# Editing a minibinder against a bacterial major exported protein

The target is the major exported protein, from bacteria.

Target sequence: MAAYIKFDGVNGESRDKDHKDWSDLLTFSQTIHKPGGSATGATRRRGDTIMDDIQCTKELDKASPKTAEAVCNGKVFPKVEIDLTASYTDGGRVTYFRYELMNVSVTGYDVGGSGQAEDVPTETFSLNFEEIKVTYAEADTAGKVKGNVEYGWKVEEGETF

Starting minibinder: DVTYRLIPENHALAQAIALPDDPDDPDKLVFLVVLLSGEPVDAVLEVREGDRVIEHPVRLEPDPDAPPIPQLYQLEVDAPDPDKVKLTFSPPRR

Computed backbone of the complex, before any changes:
Amino acid sequence: MAAYIKFDGVNGESRDKDHKDWSDLLTFSQTIHKPGGSATGATRRRGDTIMDDIQCTKELDKASPKTAEAVCNGKVFPKVEIDLTASYTDGGRVTYFRYELMNVSVTGYDVGGSGQAEDVPTETFSLNFEEIKVTYAEADTAGKVKGNVEYGWKVEEGETF
Amino acid sequence: DVTYRLIPENHALAQAIALPDDPDDPDKLVFLVVLLSGEPVDAVLEVREGDRVIEHPVRLEPDPDAPPIPQLYQLEVDAPDPDKVKLTFSPPRR
Repeated sequence: MAAYIKFDGVNGESRDKDHKDWSDLLTFSQTIHKPGGSATGATRRRGDTIMDDIQCTKELDKASPKTAEAVCNGKVFPKVEIDLTASYTDGGRVTYFRYELMNVSVTGYDVGGSGQAEDVPTETFSLNFEEIKVTYAEADTAGKVKGNVEYGWKVEEGETF
Repeated sequence: DVTYRLIPENHALAQAIALPDDPDDPDKLVFLVVLLSGEPVDAVLEVREGDRVIEHPVRLEPDPDAPPIPQLYQLEVDAPDPDKVKLTFSPPRR
């Protein structure tokens, strides 16, 4: 229903009670790579999955200059959070899914929109991250959280320490 | 390189993220999928190999008894090549 994104130390324009100063997020998606290329079909190798950057779309807001600057200067954010919220049957709003991305670089940035439309321009950017944790909130129809299911993994090992 | 994307037709009804390889089952590709209501959602699994793009229609069907609130599922993908995709959609193990 509604999604929010927060870059550590950067304020957006959300006034949501639970997401004050976050930015509204329109879309996000993820790509997975498999190594091996165009091998012959009979012997195609299956193996290690490589998770690519998460690609996001949001409207321009006051956080936008900082995210664009981060592409230019290579800033690494300690954390970027994405919350997915929904209204439950009895009127409560719940963050049913949460992404926590650690050590995040903004690796692409594009601003698009129609100057002929009166809509706020949208920006598209990619997030490269070293670690990710996702949390699903198990809730009843009233929006009361009964428990959480968590998944966490390292997307890429760094260089030798 | 082969890339995979799961693209719900309506992002307001479904959200998805890819899981990393399970070391106990490295040949499986798994997406976590949250369906926001009790109704089925159409999606596309996009498989890309270079300039070659194959789109596989996917119907994400909730359990018949699922309440009309966000529910967690997984989509297991077995794709020996971009043209041959076997899909299993179910609640997460455990």

Structures and changes in binding alike were computed here, never measured.

## L19W

Binder residue L19 sits on the second strand, its side chain resting against two aromatic target residues, Y151 and W153. The edit replaces leucine with tryptophan, which is still hydrophobic but much larger.

The L19W mutant's binding to the target is predicted to fall far below that of the parent sequence, which stays in place. The model settles on no reliable pose, so there are no new contacts to read. Perhaps this sequence cannot accommodate the extra bulk, but that is only a guess.

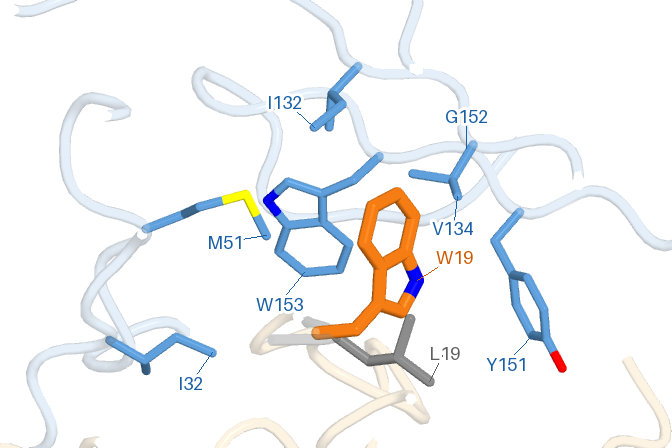
Close-up of L19W, with the old side chain in gray, the new one in orange and target residues I32, M51, I132, V134, Y151, G152 and W153 in blue. Dashes in these pictures mark polar contacts in a single prediction; the discussion ignores those that don't recur across predictions.

## D1S/Q15F/D21E

Three binder positions change together. D1, in the loop at the start of the chain, lightly brushes target residues H33, K34, P35 and G37. Q15, on strand 2, lies against target L84. D21, in a loop, hydrogen-bonds through its side chain to both the backbone and the side chain of target T49, though it also sits near D48, which is negative too. The edits remove a charge at 1, put an aromatic ring at 15 and lengthen the acid at 21.

D1S/Q15F/D21E — predicted call: worse, by a wide margin. The parent is unchanged. With no dependable pose, the contacts cannot say which edit does the harm. One possibility is that glutamate's extra length disturbs the bonding to T49.

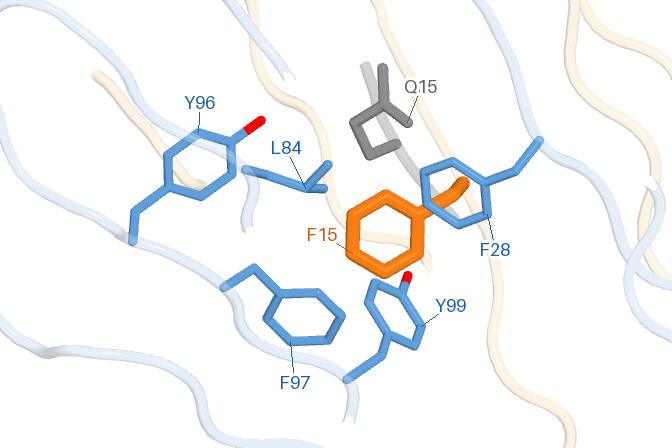
Close-up of Q15F, with the mutant laid onto the earlier design's pose, near target residues F28, L84, Y96, F97 and Y99.

## Y4Q/Q15M/V77Y

Binder Y4, on the first strand, pairs backbone to backbone with target I32 while its ring covers K34. Q15 again lies against L84. V77, on strand 6, has no steady contact with the target. Here glutamine replaces the tyrosine, methionine replaces Q15, and tyrosine replaces V77.

In the Y4Q/Q15M/V77Y mutant, recognition of the target is predicted to be much poorer than in the parent sequence, which is kept. Again no trustworthy pose emerges. Losing the aromatic ring beside K34 could contribute, but three edits arrived at once and none can be singled out.

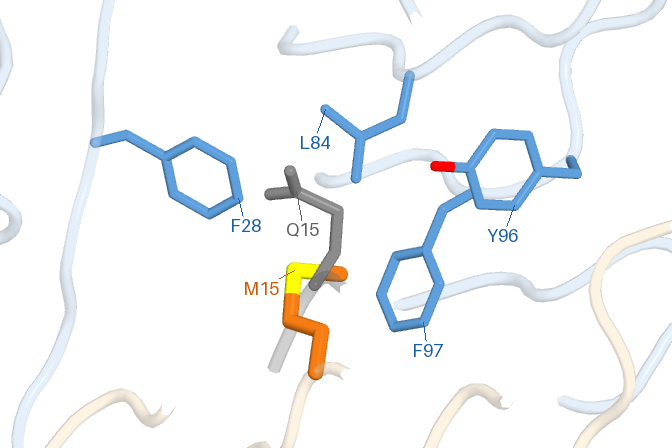
Close-up of Q15M, near target residues F28, L84, Y96 and F97.

## L19W/P92V/R94H

Tryptophan at 19 returns, now with two edits near the end of the binder. L19 still rests on target Y151 and W153. P92, in a loop, only grazes Y151, and R94, the last residue, has no steady contact.

The L19W/P92V/R94H mutant is predicted to bind better than the parent sequence, and it becomes the new parent. W19 now spreads over target M51, I132, V134, Y151, G152 and W153. H94 hydrogen-bonds to E138 and lies against N148 and V149, while V92 still just grazes Y151. There is a cost: D21 loses its bond to the T49 side chain. Tryptophan's large hydrophobic surface probably suits this patch, but since L19W alone fared badly, the companion edits seem to matter. Which of them matters is not resolved.

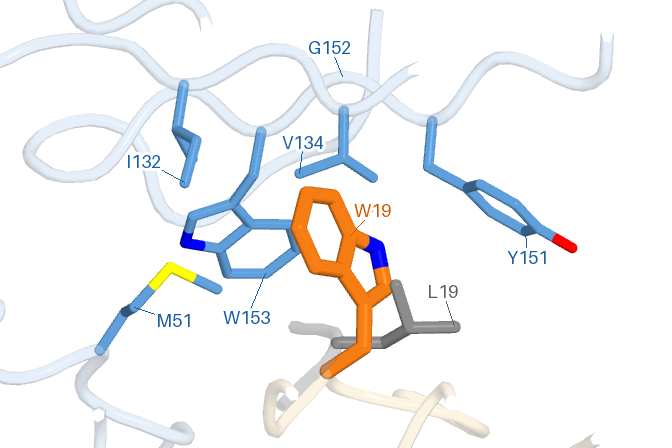
Close-up of L19W, near target residues M51, I132, V134, Y151, G152 and W153.

## Y4H

In the new parent, binder Y4 keeps its backbone pairing with target I32 and its cover over K34, and its side chain also hydrogen-bonds to R46. This single edit swaps tyrosine for histidine, a smaller aromatic residue that can carry a positive charge.

Y4H — predicted call: much worse. The parent stays. No reliable pose is found, so the reason must be inferred: histidine offers less surface than tyrosine, and any positive charge would sit poorly beside K34 and R46.

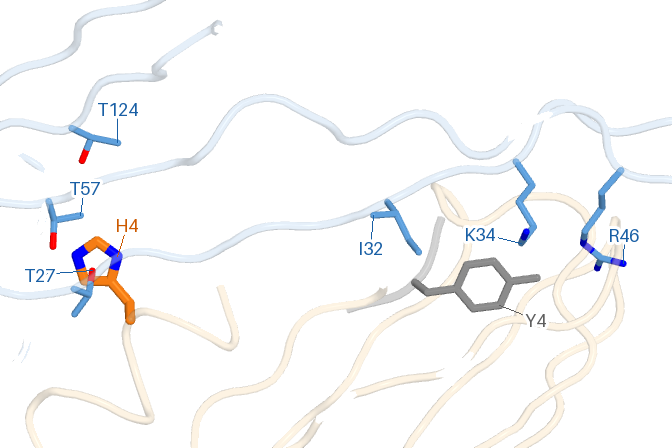
Close-up of Y4H, with the mutant laid onto the earlier design's pose, near target residues T27, I32, K34, R46, T57 and T124.

## P26A/V34I/L72Q

Binder P26, in a loop, hydrogen-bonds through its backbone to target K34 and leans on R46. V34, on strand 3, meets the aromatic pair Y96 and F97. L72, on strand 6, sits against Y136 and V149. The edits trim the proline to alanine, enlarge the valine to isoleucine and turn the leucine into polar glutamine.

In the P26A/V34I/L72Q mutant, recognition of the target is predicted to be far poorer than in the parent sequence, which remains. The model offers no dependable pose. A polar side chain at 72, facing Y136 and V149, is a plausible culprit, but the edits were not tested apart.

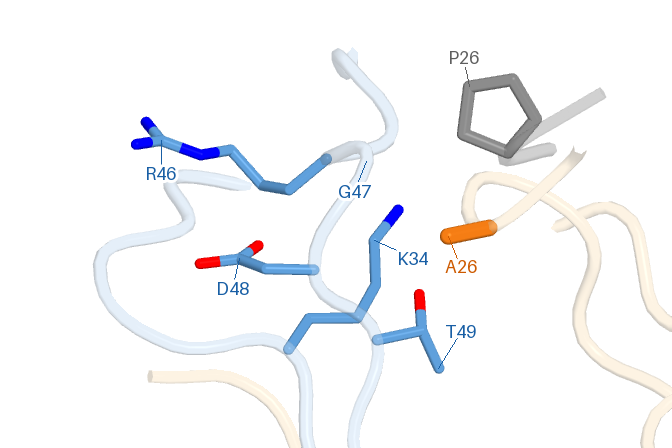
Close-up of P26A, near target residues K34, R46, G47, D48 and T49.

## L29M/P82V/V92L

L29, on the binder's third strand, lies against target I32 and K34. P82 and V92 are loop residues with only light contacts, to R44 and Y151 respectively. All three edits exchange one hydrophobic residue for another.

The L29M/P82V/V92L mutant's binding to the target is predicted to underperform the parent sequence by a large margin, so nothing is carried forward. There is no confident arrangement to inspect, and the old contacts do not explain so large a drop from such mild swaps.

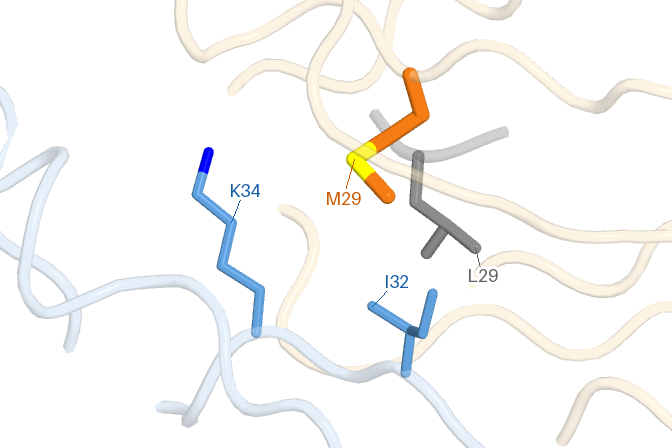
Close-up of L29M, near target residues I32 and K34.

## Q15M/I17L/W19F

These edits fall on alternate residues of strand 2. Q15 touches target F28 and L84, I17 touches Q30, F97 and Y99, and W19 covers M51, I132, V134, Y151, G152 and W153. Methionine, leucine and phenylalanine take their places.

Q15M/I17L/W19F — predicted call: far worse. The parent sequence stands. No reliable pose appears. Phenylalanine is smaller than tryptophan and would likely cover less of that wide patch, though the other two edits may share the blame.

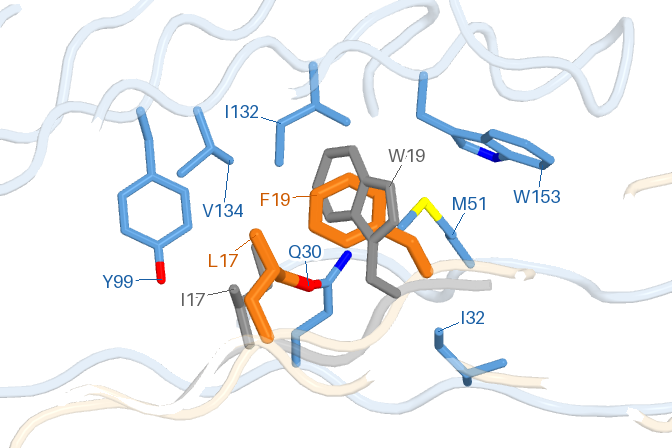
Close-up of W19F and I17L, near target residues Q30, I32, M51, Y99, I132, V134 and W153.

## Q71R

Binder Q71, on strand 6, makes only slight contact with target Y136. The single edit gives it arginine, which is longer and positively charged.

In the Q71R mutant, recognition of the target is predicted to be better than in the parent sequence, and the edit is carried forward. R71's side chain now hydrogen-bonds to the backbone of A139. Elsewhere, Q15 gives up L84 for a hydrogen bond to Y96, and V92 settles against V149, while D1 loses a bond to the backbone of G36. Arginine's extra reach probably makes the A139 contact possible.

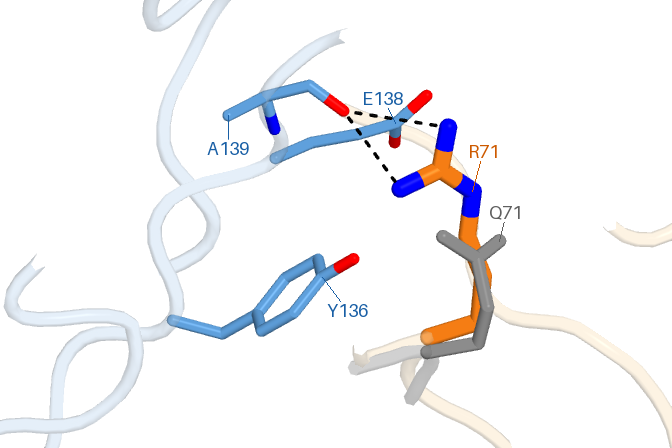
Close-up of Q71R, near target residues Y136, E138 and A139.

## Q15M

Q15M now comes alone. In the current parent, Q15 both hydrogen-bonds to and lies against target Y96.

The Q15M mutant is predicted to bind far worse than the parent sequence, which is retained. M15 makes only faint contact with F28 and Y99, and binder P20 loses its contacts with I32, M51 and T49. Methionine's side chain cannot replace glutamine's hydrogen bond, which probably accounts for part of the loss.

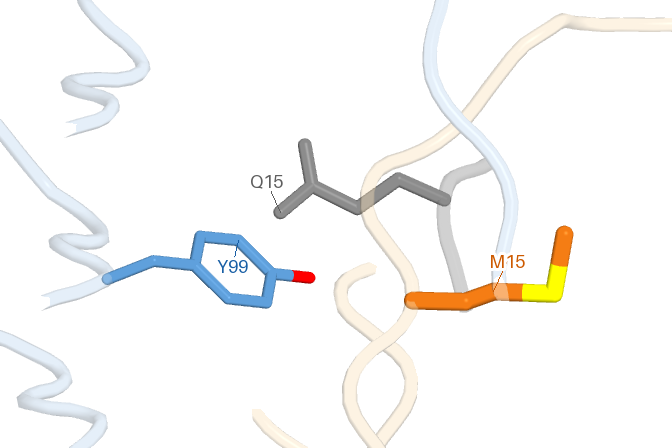
Close-up of Q15M, with the old binder laid onto the new pose, near target residue Y99.

## A18Y/V34I/Q74W

Binder A18, on strand 2, hydrogen-bonds through its backbone to target Q30 and sits snugly against I32. V34 meets Y96 and F97, and Q74, on strand 6, just reaches Y151. All three edits add bulk, most dramatically at 18 and 74.

A18Y/V34I/Q74W — predicted call: worse, and by a lot. The parent is unchanged. No trustworthy pose results. Tyrosine may simply be too large for alanine's place beside I32, but the trio leaves that unproven.

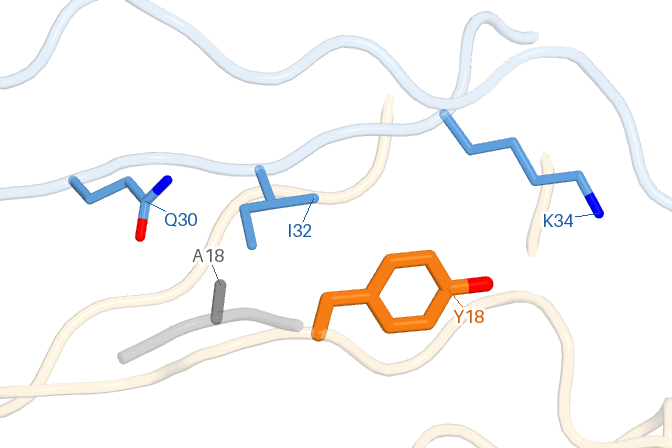
Close-up of A18Y, near target residues Q30, I32 and K34.

## R5L/P68S/R71V

Binder R5, on strand 1, lightly meets target T31, and P68, in a loop, lightly meets T89. R71 holds the backbone of A139 through its side chain. The edits bring in leucine, serine and valine.

In the R5L/P68S/R71V mutant, recognition of the target is predicted to be much poorer than in the parent sequence, which stays. The model gives no dependable pose. Valine cannot make arginine's hydrogen bond, a likely but not isolated cause.

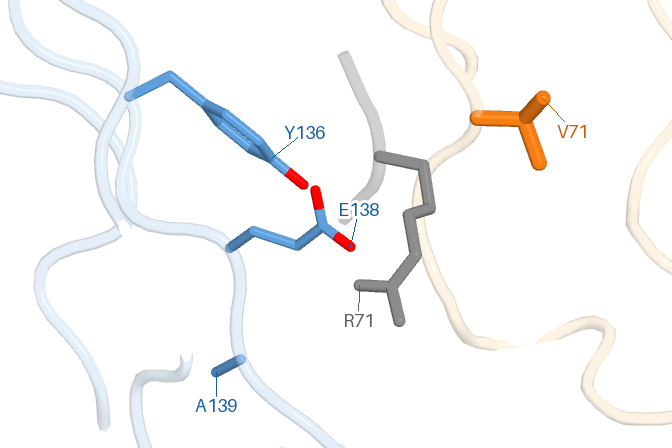
Close-up of R71V, with the mutant laid onto the earlier design's pose, near target residues Y136, E138 and A139.

## R5Y/K28V/P67S

R5 is edited again, this time to tyrosine. K28, on binder strand 3, hydrogen-bonds through its backbone to target K34 and becomes valine. P67, a loop residue skimming T141, becomes serine.

The R5Y/K28V/P67S mutant's binding to the target is predicted to fall well short of the parent sequence, so the edits are dropped. With no reliable pose and mostly weak starting contacts, the result goes unexplained.

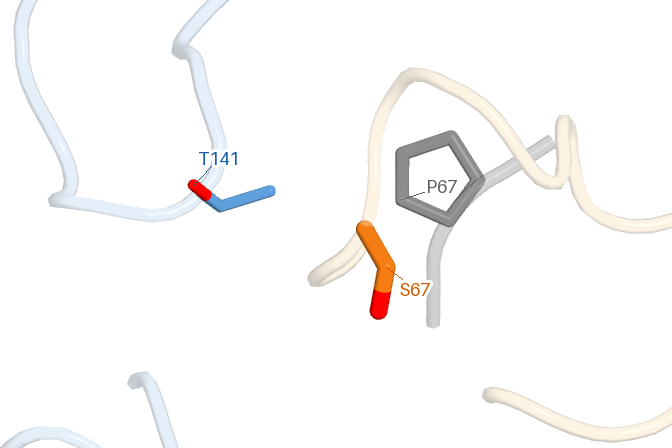
Close-up of P67S, near target residue T141.

## P23Q/D25S/P26S

These edits rework one binder loop. P23 hydrogen-bonds through its backbone to target R46, D25 lies loosely near K34, and P26 hydrogen-bonds through its backbone to K34. Glutamine and two serines replace them.

P23Q/D25S/P26S — predicted call: better. This mutant becomes the parent. Q23 has no steady contact, but S25's backbone now bonds to K34, while S26's side chain bonds to the backbone of R45 and rests on R46. Neighboring D24 gains a hydrogen bond to T49 and contact with W153, despite lying close to the like-charged D48. Serine's hydroxyl probably helps at 26, though the three edits share the credit.

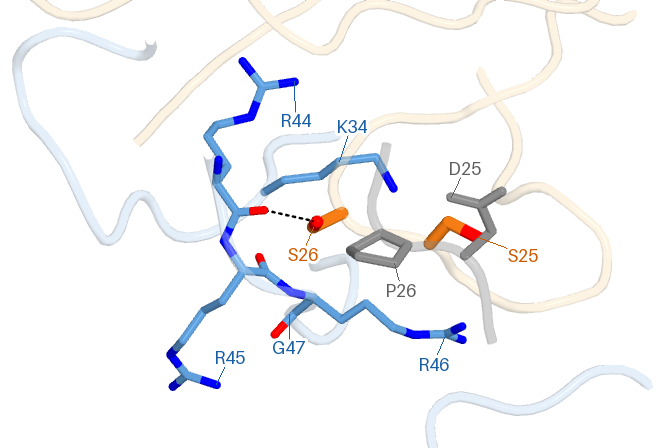
Close-up of P26S and D25S, near target residues K34, R44, R45, R46 and G47.

## V2P/S26P/V92P

Proline enters at three binder positions. V2, on strand 1, pairs backbone to backbone with target K34. S26 holds the backbone of R45 and touches R46. V92, in a loop, leans on V149.

In the V2P/S26P/V92P mutant, recognition of the target is predicted to be far poorer than in the parent sequence, which is kept. P2 retains the K34 pairing and P26 bonds to K34 through its backbone, but P92 only skims Y151. Q15 loses its bond to Y96, and D24 its bond to the T49 side chain. Proline has no hydroxyl to replace serine's bond to R45, which may be part of the problem.

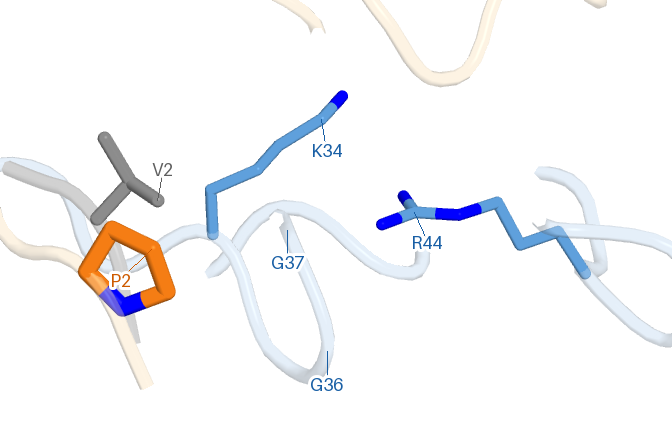
Close-up of V2P, near target residues K34, G36, G37 and R44.

## The best design overall

The best-predicted design is the P23Q/D25S/P26S mutant, which also carries L19W, P92V, R94H and Q71R. Its binding is predicted to be far better than the starting design's.

Final minibinder: DVTYRLIPENHALAQAIAWPDDQDSSDKLVFLVVLLSGEPVDAVLEVREGDRVIEHPVRLEPDPDAPPIPRLYQLEVDAPDPDKVKLTFSPVRH

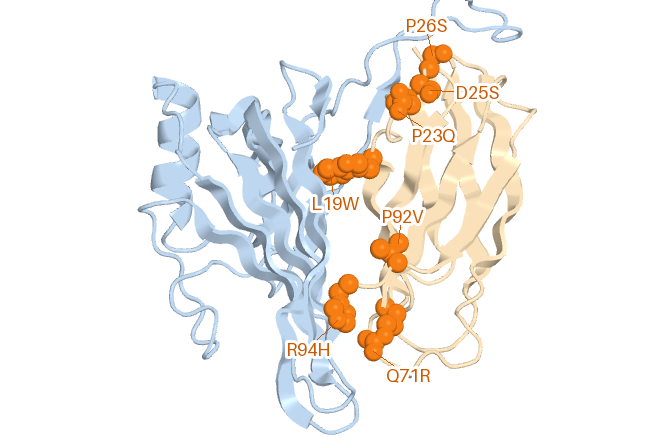
The whole final complex, with the target in pale blue, the binder in pale orange and the side chains that differ from the start shown as orange spheres.

## What this target wants from a binder

The predictions favor a broad hydrophobic side chain at binder position 19, over target M51, I132, V134, Y151 and W153. Tryptophan fills that role, but only alongside the edits at 92 and 94; alone it failed, and phenylalanine failed in company.

Position 15 favors glutamine, which can bond to Y96. Methionine failed there even by itself. Position 4 favors tyrosine beside K34 and R46: histidine failed alone, and glutamine failed within a trio.

At the edges, polar reach appears to pay. Arginine at 71 grips the backbone of A139, and serine at 26 does the same at R45, though serine's benefit was never separated from its neighbors'. Near the end of the chain, R93 forms a modelled salt bridge with E138, a sensible match of opposite charges.

The predictions advise against trading away these hydrogen-bonding side chains for purely hydrophobic ones. More tentatively, they caution against a polar residue at 72, which faces Y136 and V149, and against large bulk at 18, beside I32. Both warnings come from combined edits, so they are leads to test one at a time.